Designing an antibody Fv against a TusA family sulfurtransferase

How does an antibody grip a surface made mostly of loops and studded with carboxylates? That is the problem posed by this site on a TusA family sulfurtransferase from Neomokagataea. Its acidic residues share the surface with a few hydrophobic side chains and a helix bearing a histidine and a lysine. Any polar group that a binder buries here gives up water and needs a new partner.

Target sequence: MKENEIHTIDIRDKKCPMTTVYIRTKFDSIDAGDKLEIILKGHETRKNVQEMLRFIPCIVVKDFDVYMDDNSFSGLIEKE

Starting Fv: VH: QVQLVQSGAEVKKPGASVKVSCETSGYTSTNEYISWVRQAPGHGLEWMGWIDLNSGKTNYAQKLQGRVTMTTDTSTSTAYMELRSLRSDDTAVYYCARMDPIIAALAYWGQGTLVTVSS VL: DIQMTQSPSSVSASVGDRVTITCRASQGDSDDLAWFQHKPGKAPKLLIYAIDDLHSGVPSRFSGSGSGTDFTLTISSLQPEDFATYYCQQSDDGIQTFGQGTRLEIK

Predicted starting complex, target first:
């Protein structure tokens, strides 16, 4: 029996436009029903990723909030 | 509503230590960071460090390494800042401040604690 | 460590004036940049976060701008309650650095 998996992608060291490319590539690789934790750095990157997520088949399980006190954020999505 | 309530004013002599408390209420998240910021008379705001209220992990300003200790009491949701080997230039109002985890900014501040160091 | 330098150190202005305060980071490209208002006897108050985002309850006459190492706070039409000291603050790699402050006084 398959369990839904939680995957993690850490893009704190990536810059636009590659940030959204890495996330989309990882998202395409996971199964429907799986969750993806996204760890990113910067307010601009957070806003850009939030905008991109509006256009892919996912449910936002947890909106981005502070991951560490170094301008990093973590969010969780589920693939539909 | 988030509230931060600090302990009362203190008068100390050079060489002593002071420990200021900051009790938080009204919000609990997976990441609760309390920053300590002080302002000496005639000077600007100076960051002293922060503590993660849940894990106890700290990060101190380089100037204060070795003289400052920040701790927590999770049962009372209280952060503490202790400054040792006090000097007259440590006279300041000491603030605790809490980061809003959504906007990643110091949105909530305690009322301030005046610490006076005099001979 | 990053140093934050504000300019000017003080400004004398009248109600209704437009005021611009600048802040320069010595290095880095963090967009975790905030502006605070501080009045004697009160705790600092957050005005702007993430360079240009207005904090809840802050009047729209306040705005922020900038990128890289250069940042600006603008008050489009001064009100009597705006006379205070203003600080920029950048967070980078777990270090929070305040500018030295800009005192805004009544002309």

All structures and binding effects described here come from a structure prediction model, not from laboratory measurement. Numbering is sequential along each chain. Binder residues carry the prefix VH or VL, and all others belong to the target. Each mutant is built on and compared with the reference, the best design up to that point.

In the starting design, VH lies against target Val66, Asp69 and Phe73 and reaches Arg46. VL meets the stretch from Gly42 to Glu44, along with Lys47, Asp69 and Asn71.

Problem: What happens when VH p.Ala104Met, in CDR-H3, is combined with VL p.Asp31Lys, in CDR-L1?

Solution: Predicted affinity falls. In the reference, VH Ala104 rests against Phe73, while VL Asp31 hydrogen-bonds to Asn71 and the backbone of His43 and Glu44. The mutant cannot be placed reliably on the target, so its contacts are unknown and neither substitution can be singled out.

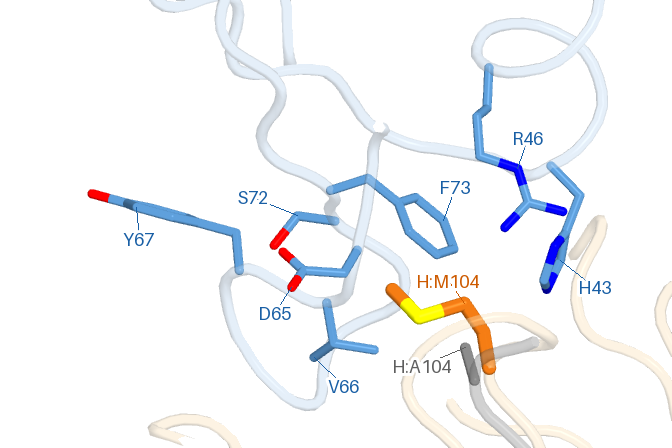
VH p.Ala104Met is overlaid on the reference pose near Val66 and Phe73, with the old side chain gray, the new one orange and target residues blue. In every panel, a dashed line is a polar contact in that particular model; some don't hold up in repeat predictions, and the text doesn't count them.

Problem: What does VH p.Ala104Asn do alone?

Solution: Predicted affinity is about unchanged. The amide keeps the contact with Phe73, reaches Val66 and hydrogen-bonds to Asn71. These additions may only just repay the cost of burying a polar group. The starting design remains the reference.

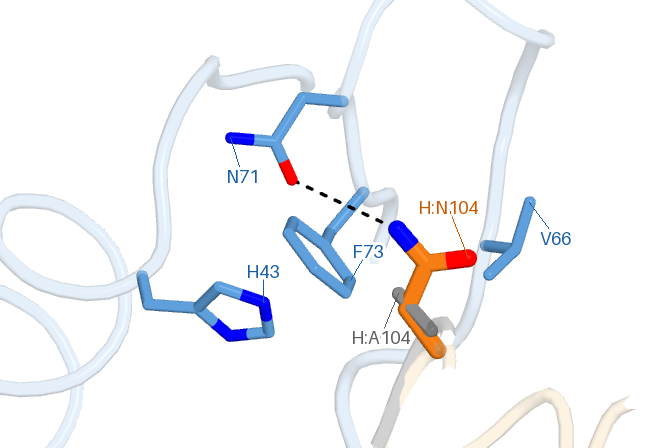
VH p.Ala104Asn is shown with target His43, Val66, Asn71 and Phe73.

Problem: How does VL p.Asp93Phe, in CDR-L3, fare?

Solution: The mutant is predicted to bind about as well as the reference and is not kept. The aspartate has no lasting contact with the target, and the ring only grazes Asp69, so it probably buries little surface.

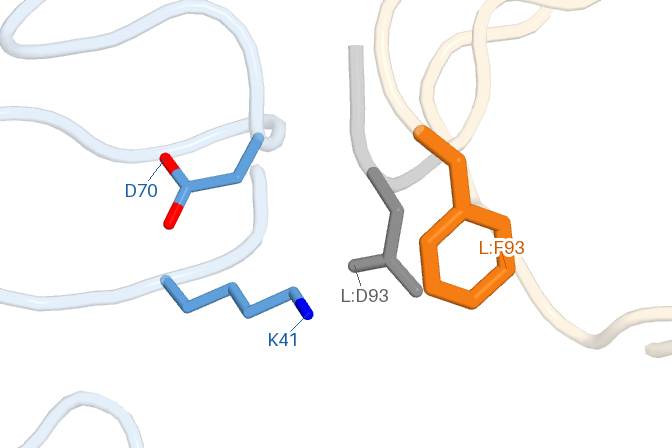
VL p.Asp93Phe is shown with target Lys41 and Asp70.

Problem: What follows from VH p.Asn31Tyr, in CDR-H1?

Solution: Predicted affinity rises, and this mutant becomes the reference. The asparagine hydrogen-bonds to the backbone of Val66, whereas the tyrosine lies along Val66, Tyr67 and Met68. Its broad ring plausibly gains more in packing than is lost with the bond.

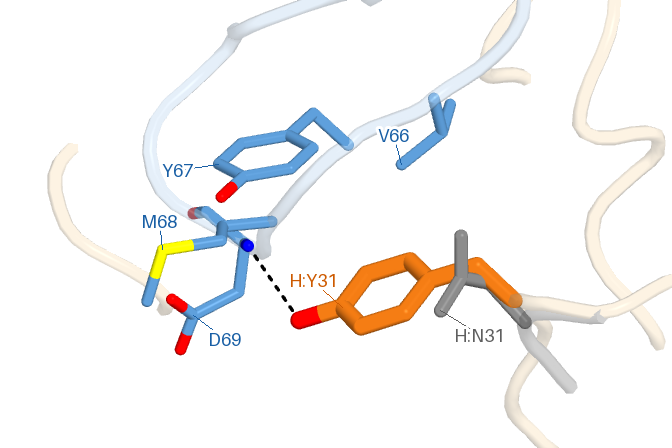
VH p.Asn31Tyr appears beside target residues Val66 to Asp69.

Problem: What is the effect of VH p.Tyr31Arg together with VL p.Asp32Asn, in CDR-L1?

Solution: The pair brings a large predicted gain, and both substitutions are carried forward. VH Arg31 trades the ring's packing for a hydrogen bond to the backbone of Tyr67. VL Asn32 stays against His43 but lacks the aspartate's hydrogen bond to it. Both changes shift the binder's charge in the positive direction, which may suit an acidic site, but this mutant cannot divide the credit.

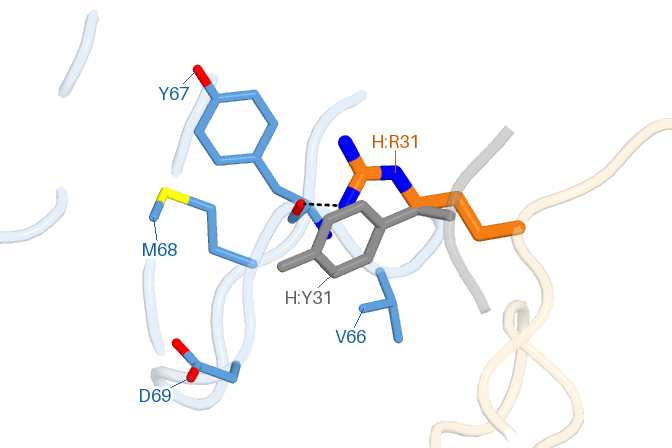
VH p.Tyr31Arg appears beside target residues Val66 to Asp69.

Problem: How does the design respond to VH p.Arg31Asp with VL p.Asp31Tyr?

Solution: It is predicted to bind far more weakly. The substitutions remove the arginine that bonds to Tyr67 and the carboxylate that bonds to His43, Glu44 and Asn71. No dependable model of the complex emerges to show what their replacements do.

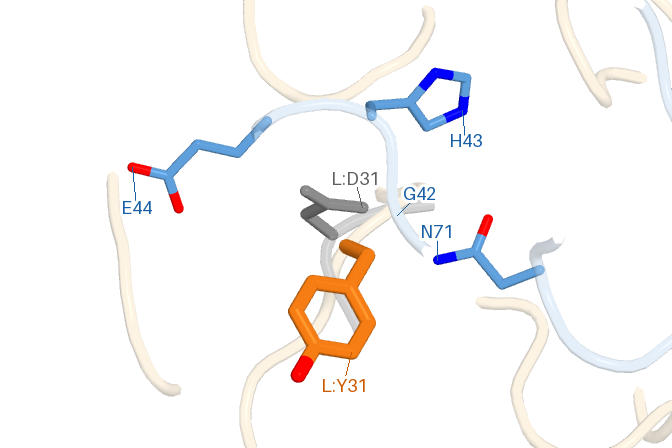
VL p.Asp31Tyr is overlaid on the reference pose near target Gly42, His43, Glu44 and Asn71.

Problem: What comes of VH p.Ile102Leu, in CDR-H3, paired with VL p.Asn32Asp?

Solution: The result is a predicted loss. VH Ile102 only brushes Phe64, Asp65 and Phe73, while the leucine settles against Asp65, and VL Asp32 regains its hydrogen bond to His43. These contacts do not explain the loss, though the restored negative charge might.

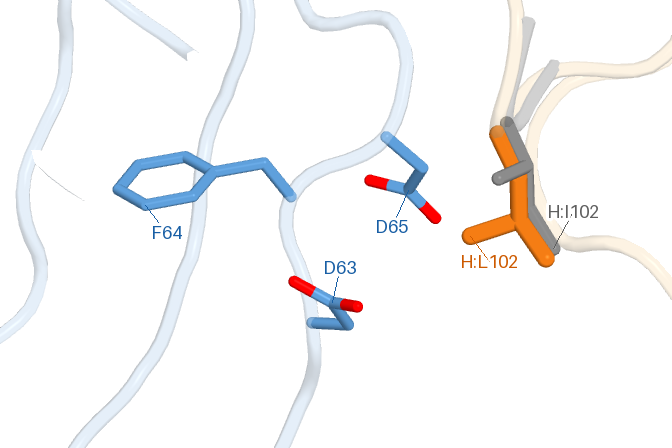
VH p.Ile102Leu is shown with target Asp63, Phe64 and Asp65.

Problem: What do VH p.Lys57Tyr, in CDR-H2, and VL p.Asp31Ser do together?

Solution: Predicted affinity falls sharply. In the reference, VH Lys57 forms a salt bridge with Asp69, which tyrosine cannot make, and serine is probably too short to reproduce the hydrogen bonds of VL Asp31. Either could matter, and the mutant's placement is too uncertain to tell.

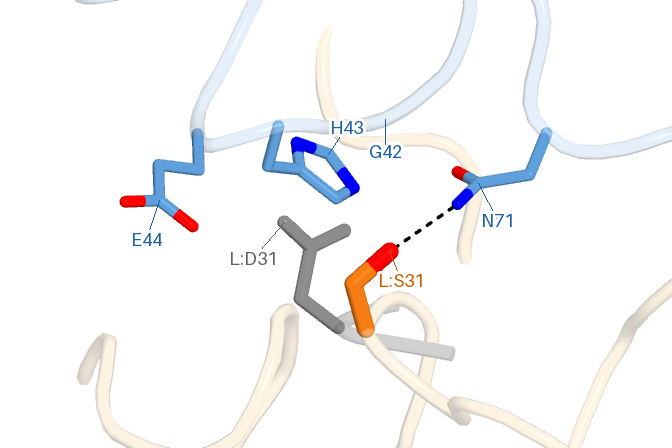
VL p.Asp31Ser is shown with target Gly42, His43, Glu44 and Asn71.

Problem: How does VL p.Ala50Arg, in CDR-L2, compare with the reference?

Solution: It gives a large predicted loss. The alanine's methyl group sits against His43, and the mutant has no trustworthy bound arrangement. A long cation may crowd the helix or be repelled by nearby Arg46 and Lys47, so positive charge is not welcome everywhere.

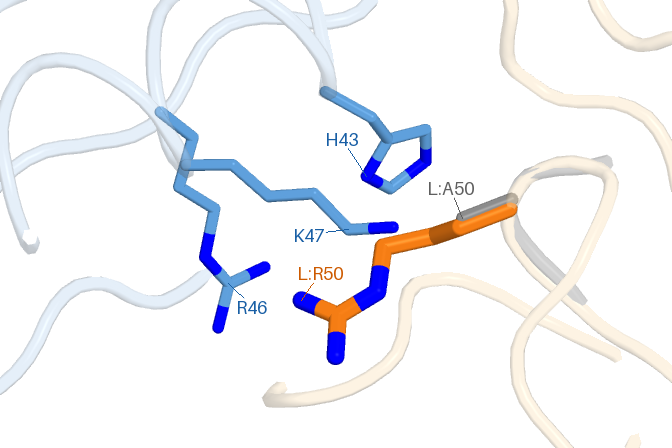
VL p.Ala50Arg is shown with target His43, Arg46 and Lys47.

Problem: What does VL p.Asp31Leu do alone?

Solution: The mutant is predicted to bind much more weakly. The aspartate nestles against Gly42 and His43 and bonds to the backbone of His43 and Glu44 and to Asn71. Leucine, similar in shape but nonpolar, keeps no stable contact. New hydrogen bonds elsewhere, to Arg46, Asn71 and His43, do not compensate. The aspartate's bonds apparently outweigh any repulsion from the nearby Glu44 carboxylate.

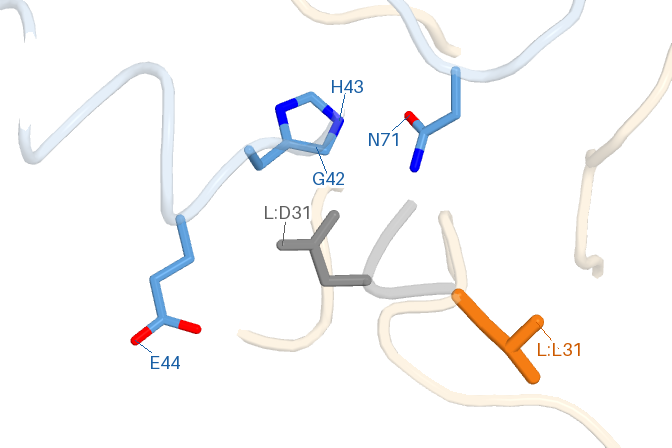
VL p.Asp31Leu appears with target Gly42, His43, Glu44 and Asn71.

Problem: And what of VL p.Asp31Thr?

Solution: Predicted affinity again falls steeply. Threonine keeps a hydrogen bond to Asn71 but loses those to the backbone of His43 and Glu44, and added VH contacts with Asp69 and Val66 do not rescue it. This suggests that the backbone bonds are what count: the start of a helix typically exposes NH groups that suit a carboxylate.

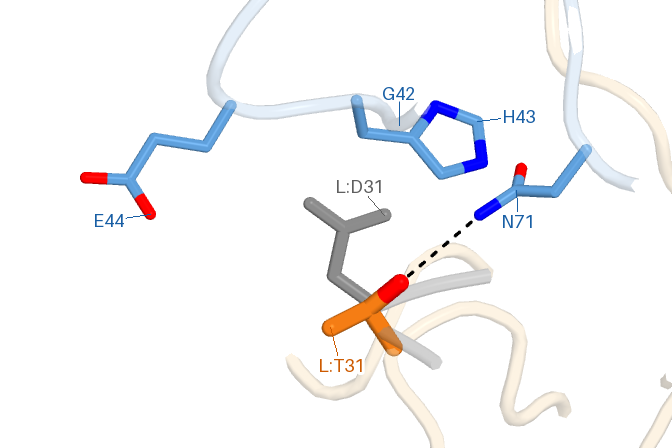
VL p.Asp31Thr appears with target Gly42, His43, Glu44 and Asn71.

Problem: What is the effect of VH p.Arg31Asp by itself?

Solution: A large predicted loss follows. The bond to the Tyr67 backbone disappears, and the new carboxylate sits close to Asp65, although VL Asn32 gains a hydrogen bond to His43. Repulsion is the likely cause, since asparagine, tyrosine and arginine are all accommodated here.

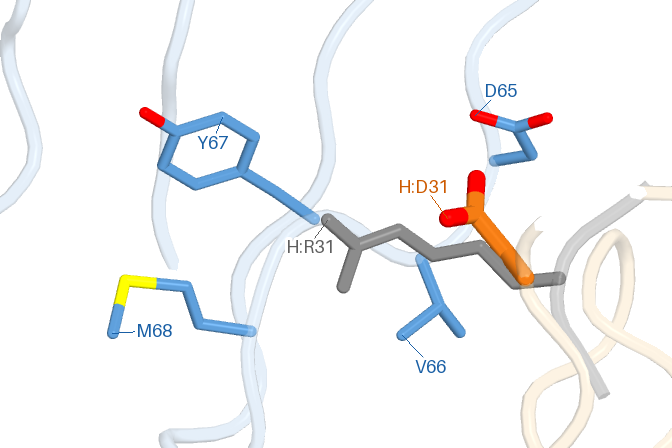
VH p.Arg31Asp is shown beside target residues Asp65 to Met68.

Problem: How does VH p.Ala104Asn fare now that the reference carries VH Arg31 and VL Asn32?

Solution: The mutant is predicted to bind more tightly and becomes the reference. As before, the asparagine keeps the alanine's Phe73 contact, adds Val66 and bonds to Asn71. This time VL Asn32 also gains a hydrogen bond to His43 and contact with Asn71, and VL Asp93 forms a backbone-to-backbone bond with Asp69. These accompanying changes may explain why a once neutral substitution now helps.

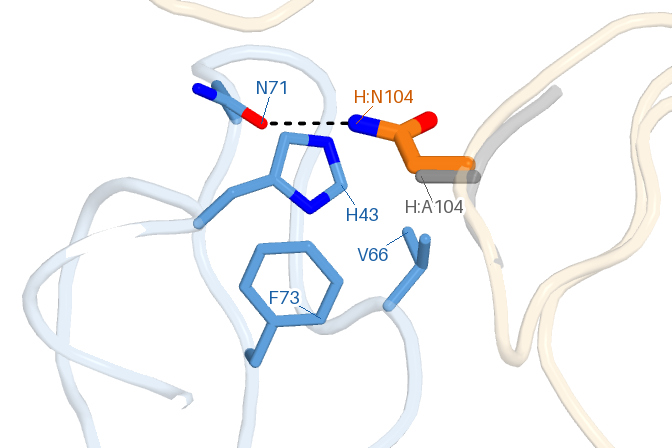
VH p.Ala104Asn appears among target His43, Val66, Asn71 and Phe73.

Problem: What happens with VH p.Asn104Arg plus VL p.Asn32Tyr?

Solution: Predicted affinity falls a long way. Both asparagines touch Asn71 in the reference, and between them they also cover His43, Val66 and Phe73. Two bulky replacements may overfill this space, but there is no reliable structure of the mutant complex to confirm it.

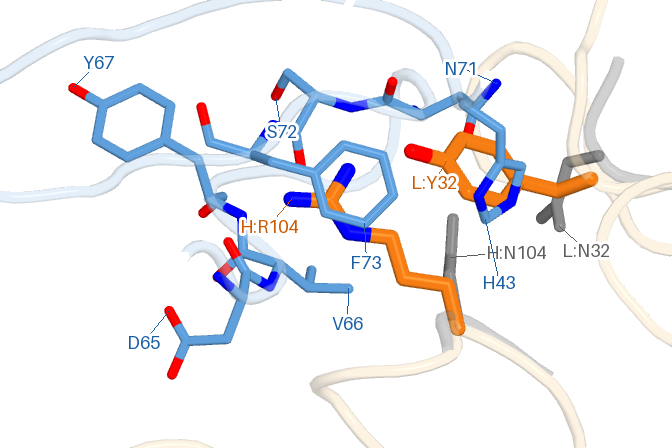
VH p.Asn104Arg and VL p.Asn32Tyr are overlaid on the reference pose near target His43, Val66, Asn71 and Phe73.

Problem: What does VL p.Ser30Gly, in CDR-L1, do?

Solution: Predicted affinity holds roughly steady, and the reference stands. The serine only skims Asn71 and glycine makes no consistent contact, so this side chain seems to contribute little.

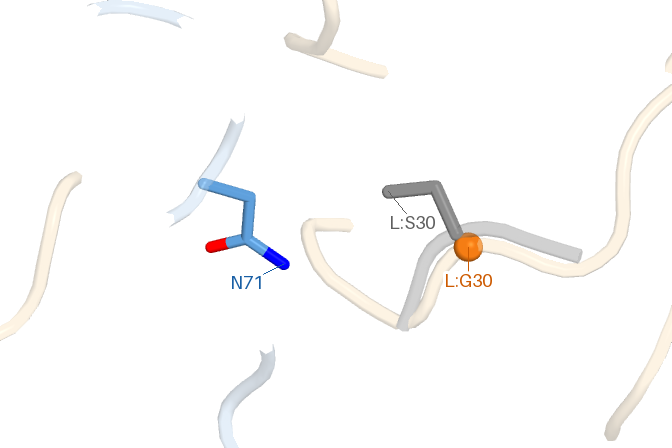
VL p.Ser30Gly is shown with target Asn71.

Problem: How do VH p.Pro101Ile and VH p.Asn104Tyr, both in CDR-H3, fare together?

Solution: The predicted loss is large. Isoleucine keeps the proline's packing and backbone bond with Val66 and adds contact with Asp65. Tyrosine still covers Val66 and Phe73 and bonds to the backbone of Met68 and Asn71. However, VH Met99 leaves Val66, VL Asn32 leaves Asn71, and VL Asp93 loses its bond to Asp69. The larger residues may win local contacts by displacing their neighbours.

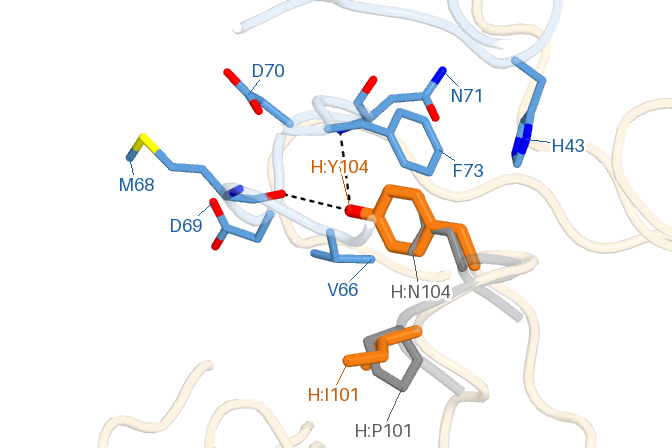
VH p.Pro101Ile and VH p.Asn104Tyr are shown with target residues including Val66, Met68, Asn71 and Phe73.

Problem: What is the effect of VL p.Asn32Asp alone?

Solution: The mutant is predicted to bind far more weakly. Like the amide, the carboxylate bonds to His43 and lies against His43 and Asn71, so the local contacts do not explain the difference. Elsewhere, Asp69 gains a salt bridge with VH Lys57 and loses its backbone bond with VL Asp93. Because aspartate and asparagine are nearly the same shape, the added negative charge is the probable cost.

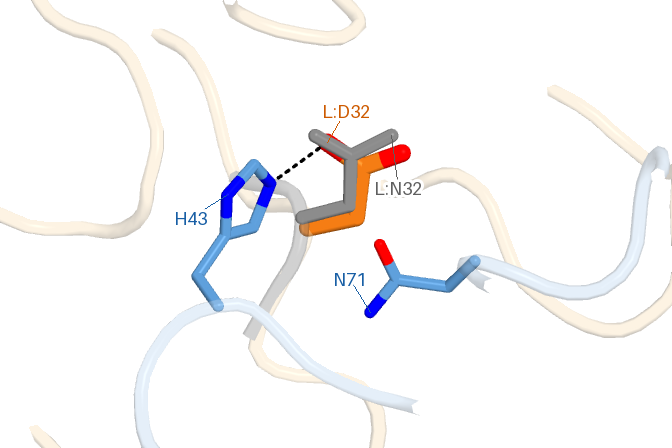
VL p.Asn32Asp is shown with target His43 and Asn71.

The best design overall carries VH p.Asn31Arg, VH p.Ala104Asn and VL p.Asp32Asn. It is predicted to bind far more tightly than the starting Fv, and its interface is modelled with confidence.

Final Fv: VH: QVQLVQSGAEVKKPGASVKVSCETSGYTSTREYISWVRQAPGHGLEWMGWIDLNSGKTNYAQKLQGRVTMTTDTSTSTAYMELRSLRSDDTAVYYCARMDPIINALAYWGQGTLVTVSS VL: DIQMTQSPSSVSASVGDRVTITCRASQGDSDNLAWFQHKPGKAPKLLIYAIDDLHSGVPSRFSGSGSGTDFTLTISSLQPEDFATYYCQQSDDGIQTFGQGTRLEIK

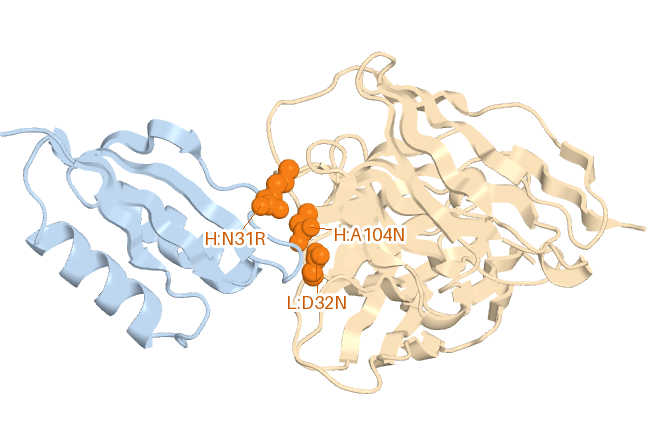
The whole final complex is shown with the target pale blue, the binder pale orange and the side chains that differ from the start as orange spheres.

Against this target, the predictions favor hydrogen bonds to exposed backbone, with charge matched position by position. On the helix side, they favor aspartate at VL 31 for the backbone of His43 and Glu44, a neutral amide at VL 32 against His43 and Asn71, and a small residue such as alanine at VL 50. VL Asp52 and VL Asp53 form salt bridges with Lys47, though no mutant tests them.

Along the acidic loop, the predictions favor a side chain at VH 31 that engages the loop without adding negative charge, as arginine does at the Tyr67 backbone. At VH 104 they favor a compact asparagine that touches Val66 and Phe73 and bonds to Asn71, at least alongside VH Arg31 and VL Asn32. VH Met99 and VH Pro101 hold Val66, while VH Trp50 and the backbones of VL Asp93 and VL Gly94 hold Asp69.

The predictions argue against replacing VL Asp31, putting a carboxylate at VH 31 or VL 32, or putting arginine at VL 50. Bulky residues at VH 104 also look unpromising, although each appears only alongside another substitution.